Side chains at the interface of a minibinder and a MerR-type domain

Our target was an HTH merR-type domain-containing protein from Lactobacillales, with this sequence: MRHNQSLKQWKNMNSKEISKRTNTPINTIRYFERIGLIPQVKRNRDGLREFNGEDADWICFIKQMREVNLSIEGLIEYVTLSIQPEKTVHARLELLNEQKNELEEQINRLEAAKSELQRRIIIK

We started from a helical minibinder of 91 residues: PTLEERLRQGIDQANQIENELEDIAESGNVDIPAAEDLLSQAQAHMRIAQAIKRRGGLTPQDRDLVLDWLKILKEIEVLAKDAIAKAKAAQ

Modelled complex:
Amino acid sequence: MRHNQSLKQWKNMNSKEISKRTNTPINTIRYFERIGLIPQVKRNRDGLREFNGEDADWICFIKQMREVNLSIEGLIEYVTLSIQPEKTVHARLELLNEQKNELEEQINRLEAAKSELQRRIIIK
Amino acid sequence: PTLEERLRQGIDQANQIENELEDIAESGNVDIPAAEDLLSQAQAHMRIAQAIKRRGGLTPQDRDLVLDWLKILKEIEVLAKDAIAKAKAAQ
Repeated sequence: MRHNQSLKQWKNMNSKEISKRTNTPINTIRYFERIGLIPQVKRNRDGLREFNGEDADWICFIKQMREVNLSIEGLIEYVTLSIQPEKTVHARLELLNEQKNELEEQINRLEAAKSELQRRIIIK
Repeated sequence: PTLEERLRQGIDQANQIENELEDIAESGNVDIPAAEDLLSQAQAHMRIAQAIKRRGGLTPQDRDLVLDWLKILKEIEVLAKDAIAKAKAAQ
């Protein structure tokens, strides 16, 4: 199957469809929107959420960052700045670098823990 | 159950109500009695949540849960009222 930008532009998705596409529960997606972890989702004429490919990209990004326990406050700030992308290039880059540095610290801690386990396996 | 457990149960129930309401609103023929029942449930839960909020003395976590519960319930109320009004106008 061919996956490209055209598919994202062709079809808006309801809550069930975006949940399936992103492998993320509907309630989690609604929660992300309520607390500002993703930008506000458009509503159709019936008041129902109408998701697009950009929303799917946001959901997957936030889900991945939450899985590694990155700062929720920093991620919310990044989302807020992204509403005005031309005016916030520098601020957004600073926040992304801060999050990347937090990930680097996590990697170092995990590597240290792995090394300690290896040491204990070898000693036995 | 603890207050935290009661609040989380309320949030779960509200999410279930919202799922049911979305299904009704997406149908081509809105079931008005069903939507009115969901609206009534949401409004009853809102009264409970507001009473808990008014008592005060909540931990920061419990206060966040009450506020999240109220946000979900308000979204349900808006969606239900809109769906009912549109369905009645189409009759």

The structures and binding effects that follow may be plausible, but all were computed and none was measured.

The site on the target was rich in positive charge. Its helices supplied S15, K16, I26, N27, R30, Y31, E33, R34 and I35, and its loops supplied N14, R43, R45, D46, G47, L48 and R49. The starting binder faced it with N15, E18, N19, E22, D23, A25 and E26 on helix 1, and D68, I72, E75, L79 and K86 on helix 3. Each candidate carried one replacement in the best design so far, initially the starting design, and was judged against it.

The first candidate carried E75Q, on helix 3, and its complex with the target was predicted to be far looser than that of the starting design. E75 had formed a salt bridge with the target's R49, whereas the glutamine version could not be placed reliably. Glutamine is about the size of glutamate but neutral, which suggested that the charge mattered.

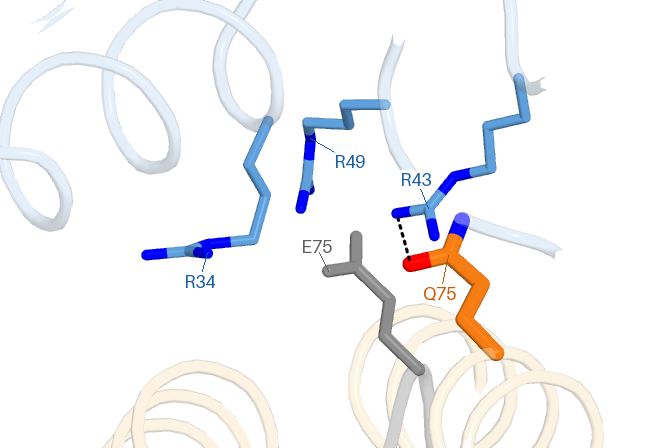
Binder replacement E75Q is shown with target R34, R43 and R49, with the old side chain gray, the new one orange and target residues blue. Throughout, dashed lines are the polar contacts of just the one model drawn; the text follows the consensus of the predictions, so the two can differ.

Next came E26K, on helix 1, which reduced predicted engagement with the target. E26 had hydrogen bonded to target N14 and rested against target L48. With lysine, no dependable arrangement emerged, perhaps because it brought positive charge toward an already positive surface.

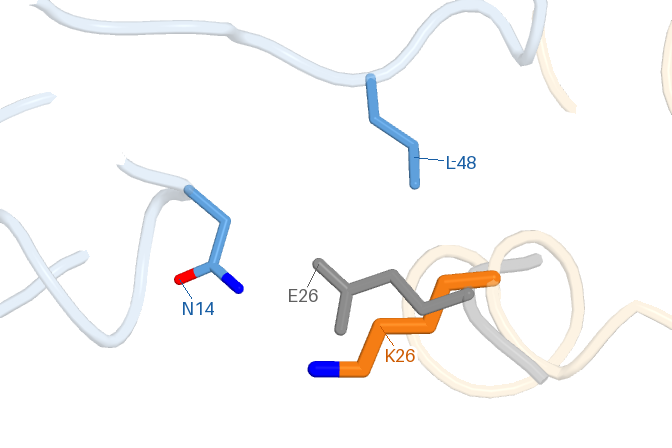
Binder replacement E26K is shown with target N14 and L48.

The E75D form of the binder was expected to grip about as tightly as the starting design. Aspartate kept the salt bridge to target R49 and added one to R43. A shorter acid apparently served here, but it brought no clear advantage and was not carried forward.

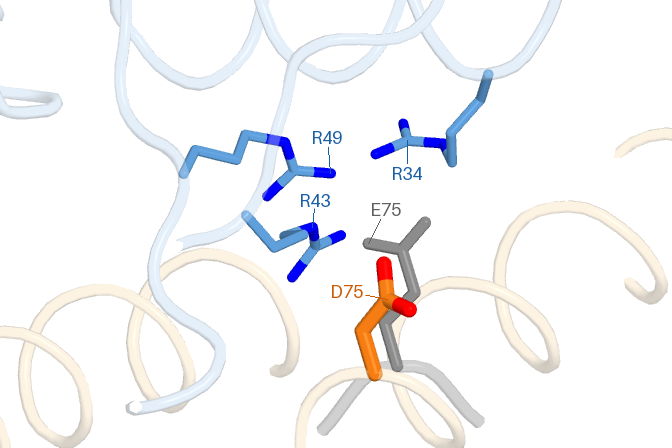
Binder replacement E75D appears beside target R34, R43 and R49.

With E18D, on helix 1, the modelled complex was looser. E18 had lain against target R30 and formed salt bridges with R30 and R49, while the aspartate version had no trustworthy placement. Since the charge was unchanged, this position seemed to need the extra reach of glutamate.

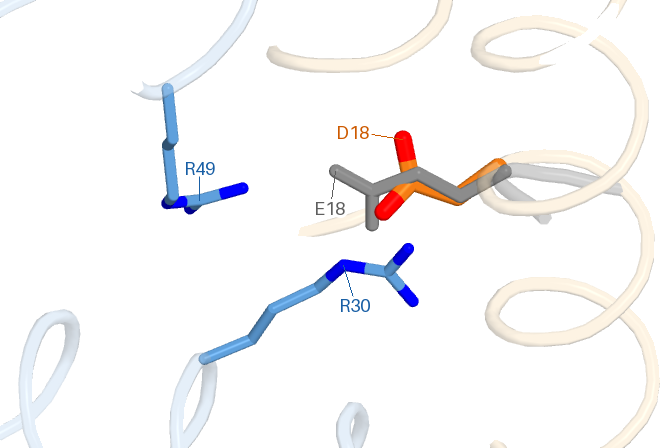
The E18D variant is laid onto the earlier design's pose, beside target R30 and R49.

The replacement E22R, a turn further along helix 1, greatly reduced computed engagement. E22 had made a hydrogen bond to target S15, a salt bridge with R30 and a contact with L48. Arginine left the binder's position uncertain, plausibly because it was bulkier and repelled its would-be neighbor R30.

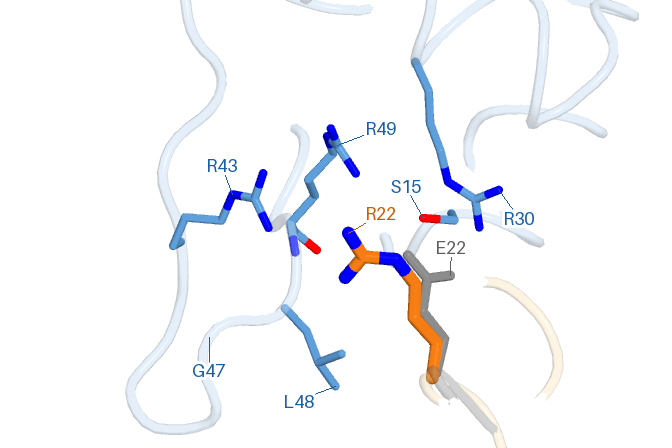
The E22R variant is laid onto the earlier design's pose, among target residues including S15, R30 and L48.

The D68Q form, altered on helix 3, was predicted to hold the target less tightly. D68 had sat against target Y31 and paired with the charge of R34, whereas glutamine only grazed Y31. The binder's E18 and E75 picked up salt bridges to R34, but these apparently did not make up the loss.

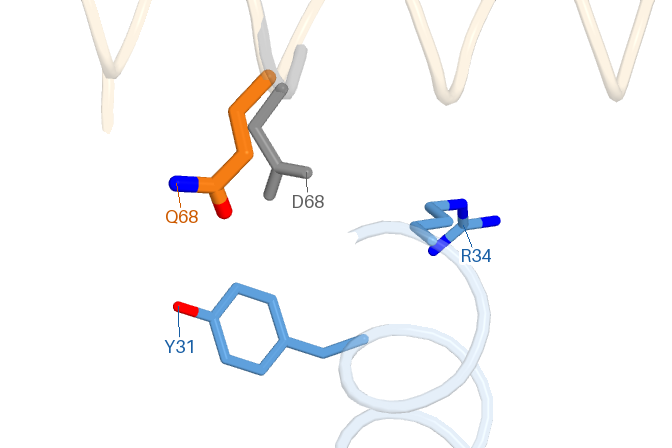
Binder replacement D68Q is shown with target Y31 and R34.

The complex bearing E26N was predicted to be about as tight as that of the starting design, which we therefore kept. Asparagine gave up the hydrogen bond to target N14 and scarcely reached L48. So those contacts seemed dispensable, and the earlier trouble with lysine more likely came from what lysine introduced.

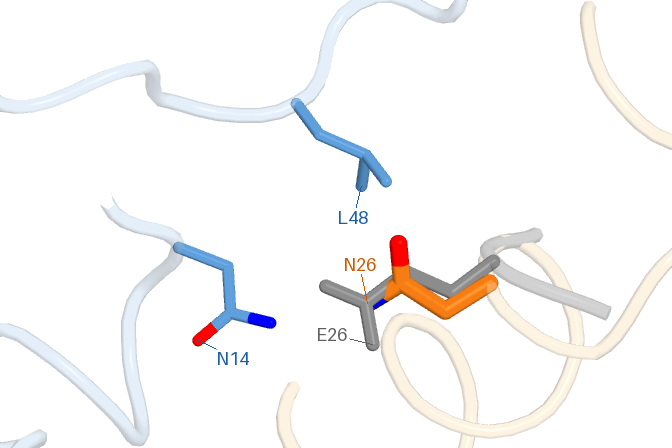
Binder replacement E26N appears beside target N14 and L48.

Then came D68F, which improved predicted engagement. In place of aspartate's salt bridge to target R34 and contact with Y31, the phenyl ring lay against Y31, R34 and I35. Meanwhile, the binder's E18 and E75 gained salt bridges to R34, and its K71 settled against that arginine. The ring probably covered a nonpolar patch while neighboring acids answered the charge. This became the best design so far, and the following candidates were built on it.

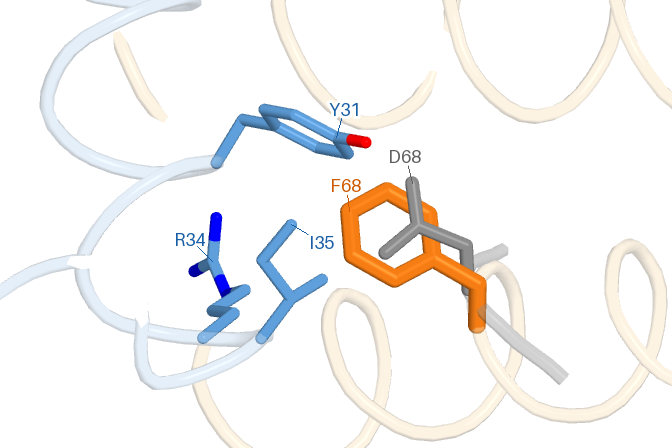
Binder replacement D68F is shown with target Y31, R34 and I35.

The E18Y form was expected to grip far less tightly than the D68F design. By then E18 formed salt bridges with target R30, R34 and R49, and with tyrosine there was no convincing placement. A large neutral ring presumably could not stand in for an acid among those arginines.

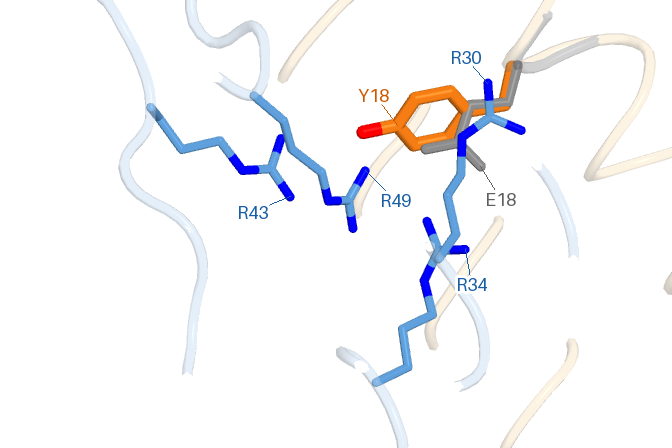
The E18Y variant is laid onto the earlier design's pose, beside target R30, R34, R43 and R49.

With E75H, the computed complex was far looser than that of the best design so far. In that design, E75 paired with target R34, R43 and R49, while the histidine version could not be positioned with any certainty. Histidine is mostly uncharged at neutral pH, so it probably offered that cluster little attraction.

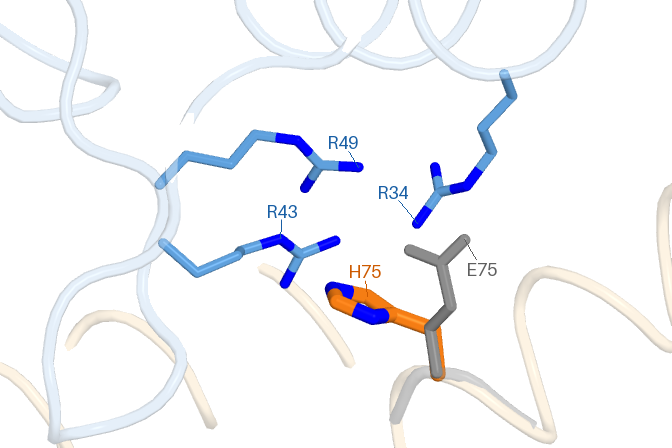
The E75H variant is laid onto the earlier design's pose, beside target R34, R43 and R49.

E18D came up again, now alongside F68, and it reduced predicted engagement. The binder shifted, and aspartate paired with target R43 and R49, giving up glutamate's hold on R30 and R34. The binder's E22 gained a salt bridge to R49, and its D23 one to R30. However, binder N15 left target N27, binder E22 left target L48, and binder N19 traded its hydrogen bond to R30 for simple contact. The new salt bridges evidently did not amount to a better fit.

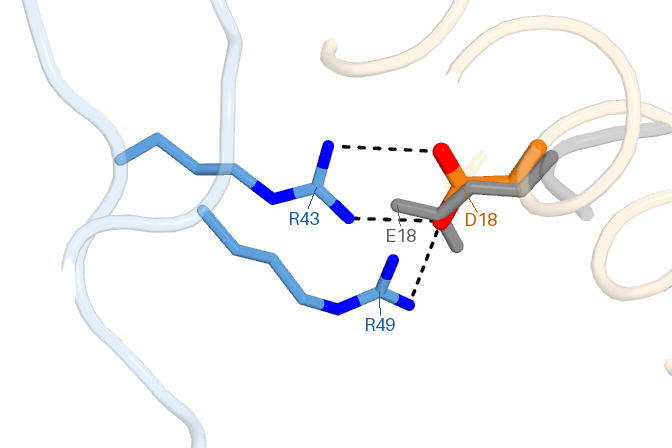
E18D is shown with target R43 and R49, with the old binder laid onto the new pose.

The K71A form, altered on helix 3, was modelled as gripping about as tightly as the best design so far. Lysine had leaned on target R34, and alanine made no consistent contact, so that interaction seemed to contribute little. K71 stayed.

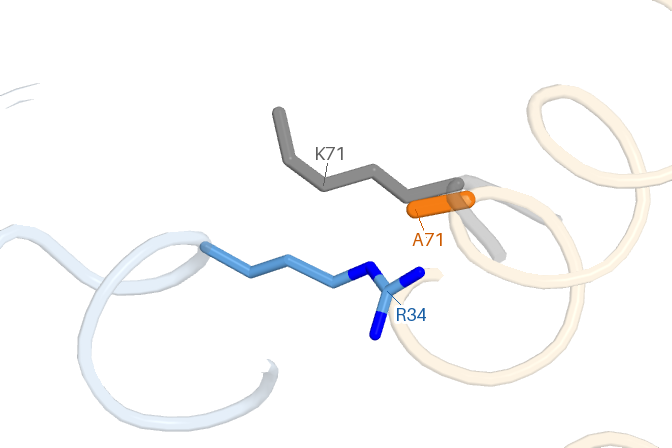
Binder replacement K71A appears beside target R34.

The complex bearing E75A was predicted to be far looser. Alanine lost the salt bridges to target R34, R43 and R49 and merely brushed R34, and the binder's K71 also lost touch with that residue. Small, polar and aromatic substitutes had now all fared badly here, pointing to the missing negative charge as the common cause.

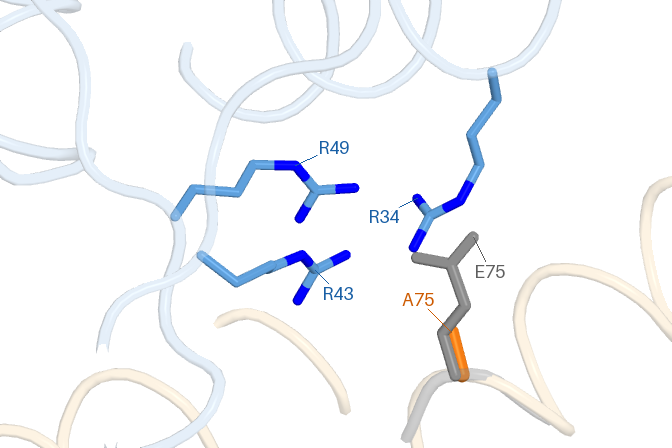
Binder replacement E75A is shown with target R34, R43 and R49.

The effect of E18L was a large drop in computed engagement. Leucine rested against target R34 but could make none of glutamate's salt bridges, and the binder moved. Its N15 and N19 gained hydrogen bonds to R34, and N19 took over from N15 against target N27. The hydrogen bonds from N19 to target R30 and from binder E22 to target S15 disappeared. Nonpolar contact seemed a poor substitute for charge here.

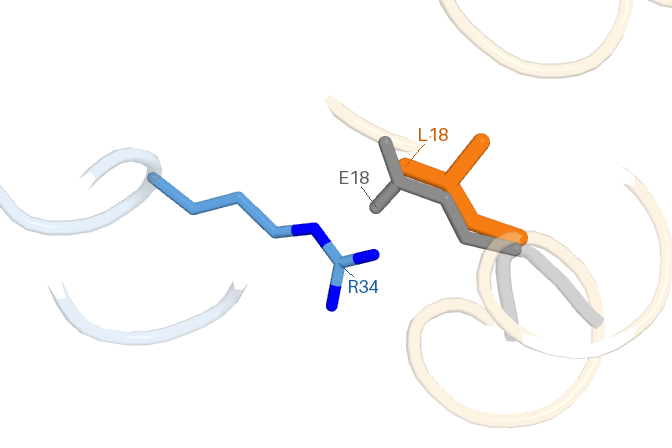
E18L is shown with target R34, with the old binder laid onto the new pose.

The E18K form was expected to hold the target far less tightly. Where glutamate had bridged to target R30, R34 and R49, lysine yielded no reliable arrangement. Repulsion between its positive charge and the arginines was the likely explanation.

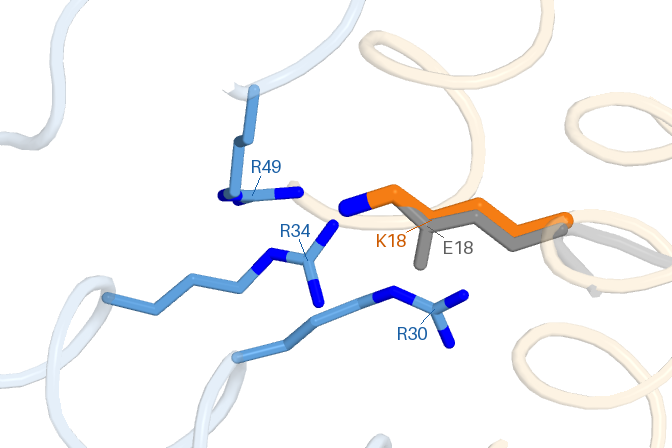
The E18K variant is laid onto the earlier design's pose, beside target R30, R34 and R49.

With A25V, on helix 1, the predicted complex was tighter. Both alanine and valine sat against target L48, and the larger, branched valine may have covered it more fully. Elsewhere, binder E26 regained its hydrogen bond to target N14, binder E22 lost its bond to target S15, and binder K86 lost a salt bridge to target D46, so the contacts alone did not settle the reason. V25 joined F68 in the best design so far.

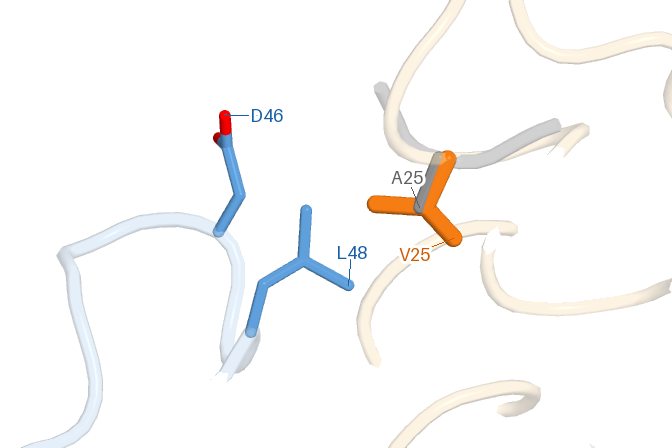
Binder replacement A25V is shown with target D46 and L48.

On that background, F68Y improved modelled engagement. Tyrosine lay against target Y31, R34 and I35, just as phenylalanine had. The binder's E22 recovered its hydrogen bond to target S15, and its E75 came to rest against R34. The added hydroxyl had no evident hydrogen-bond partner on the target, so the source of the gain remained unclear. Y68 was carried forward with V25.

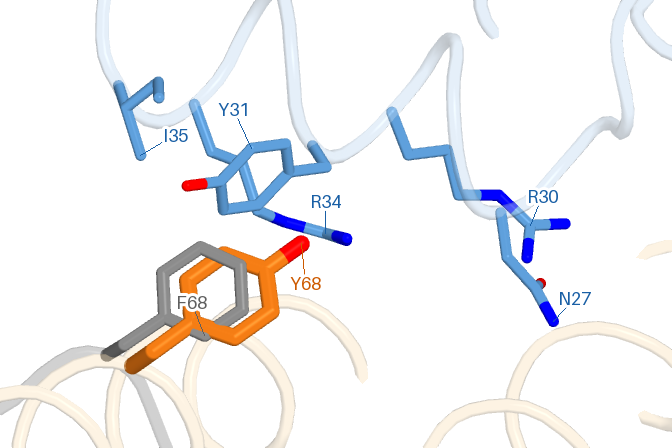
Binder replacement F68Y appears among target N27, R30, Y31, R34 and I35.

The E22L form was predicted to grip far less tightly than the best design so far. Leucine only skimmed target R30 and L48, without glutamate's salt bridge to R30 or hydrogen bond to S15. The losses spread along helix 1, where E18, D23 and E26 lost polar links to target R49, K16 and N14, respectively. E22 thus seemed to help seat the whole helix, and it stayed.

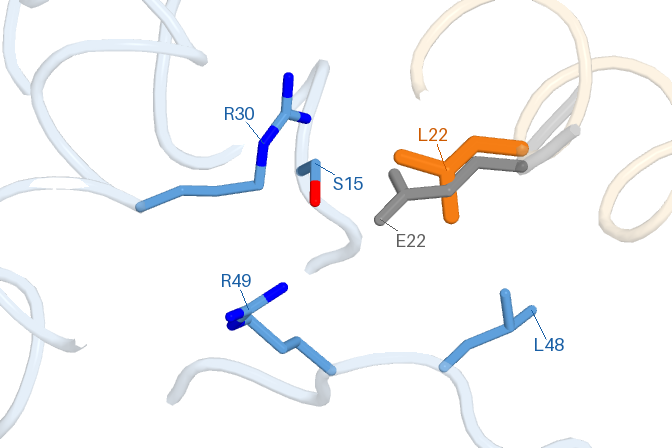
Binder replacement E22L is shown with target S15, R30, L48 and R49.

The best design overall differed from the start by A25V and D68Y. It ranked far above the starting design in predicted binding, and its interface was modelled with confidence. This was its sequence: PTLEERLRQGIDQANQIENELEDIVESGNVDIPAAEDLLSQAQAHMRIAQAIKRRGGLTPQDRDLVLYWLKILKEIEVLAKDAIAKAKAAQ

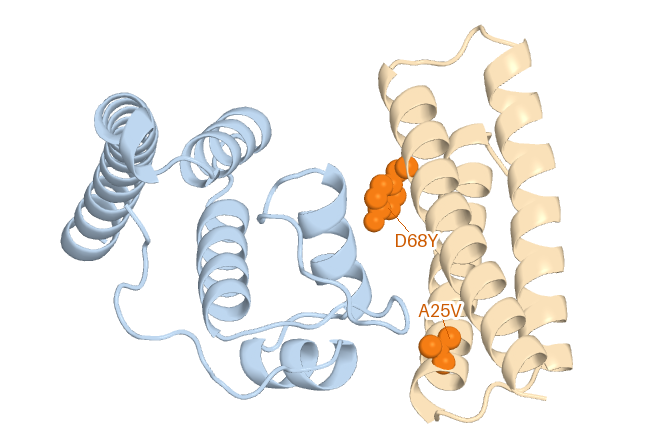
The whole final complex is shown with the target pale blue, the binder pale orange, and the changed side chains, V25 and Y68, as orange spheres.

So what did this target want from a binder? Above all, the predictions favored acids at binder positions 18, 22 and 75, facing the target's R30, R34, R43 and R49. Position 18 called for glutamate, since even aspartate fell short. Position 22 did far better with glutamate than with arginine or leucine, and position 75 accepted either acid.

Around that charged center, the predictions favored an aromatic ring at binder position 68, preferably tyrosine, against target Y31, R34 and I35, and valine over alanine at position 25, against target L48. Binder positions 26 and 71 were more forgiving, accepting asparagine and alanine, respectively. What the predictions argued against was positive charge at positions 18, 22 or 26, glutamine at 68, and trading any of the central acids for a neutral side chain.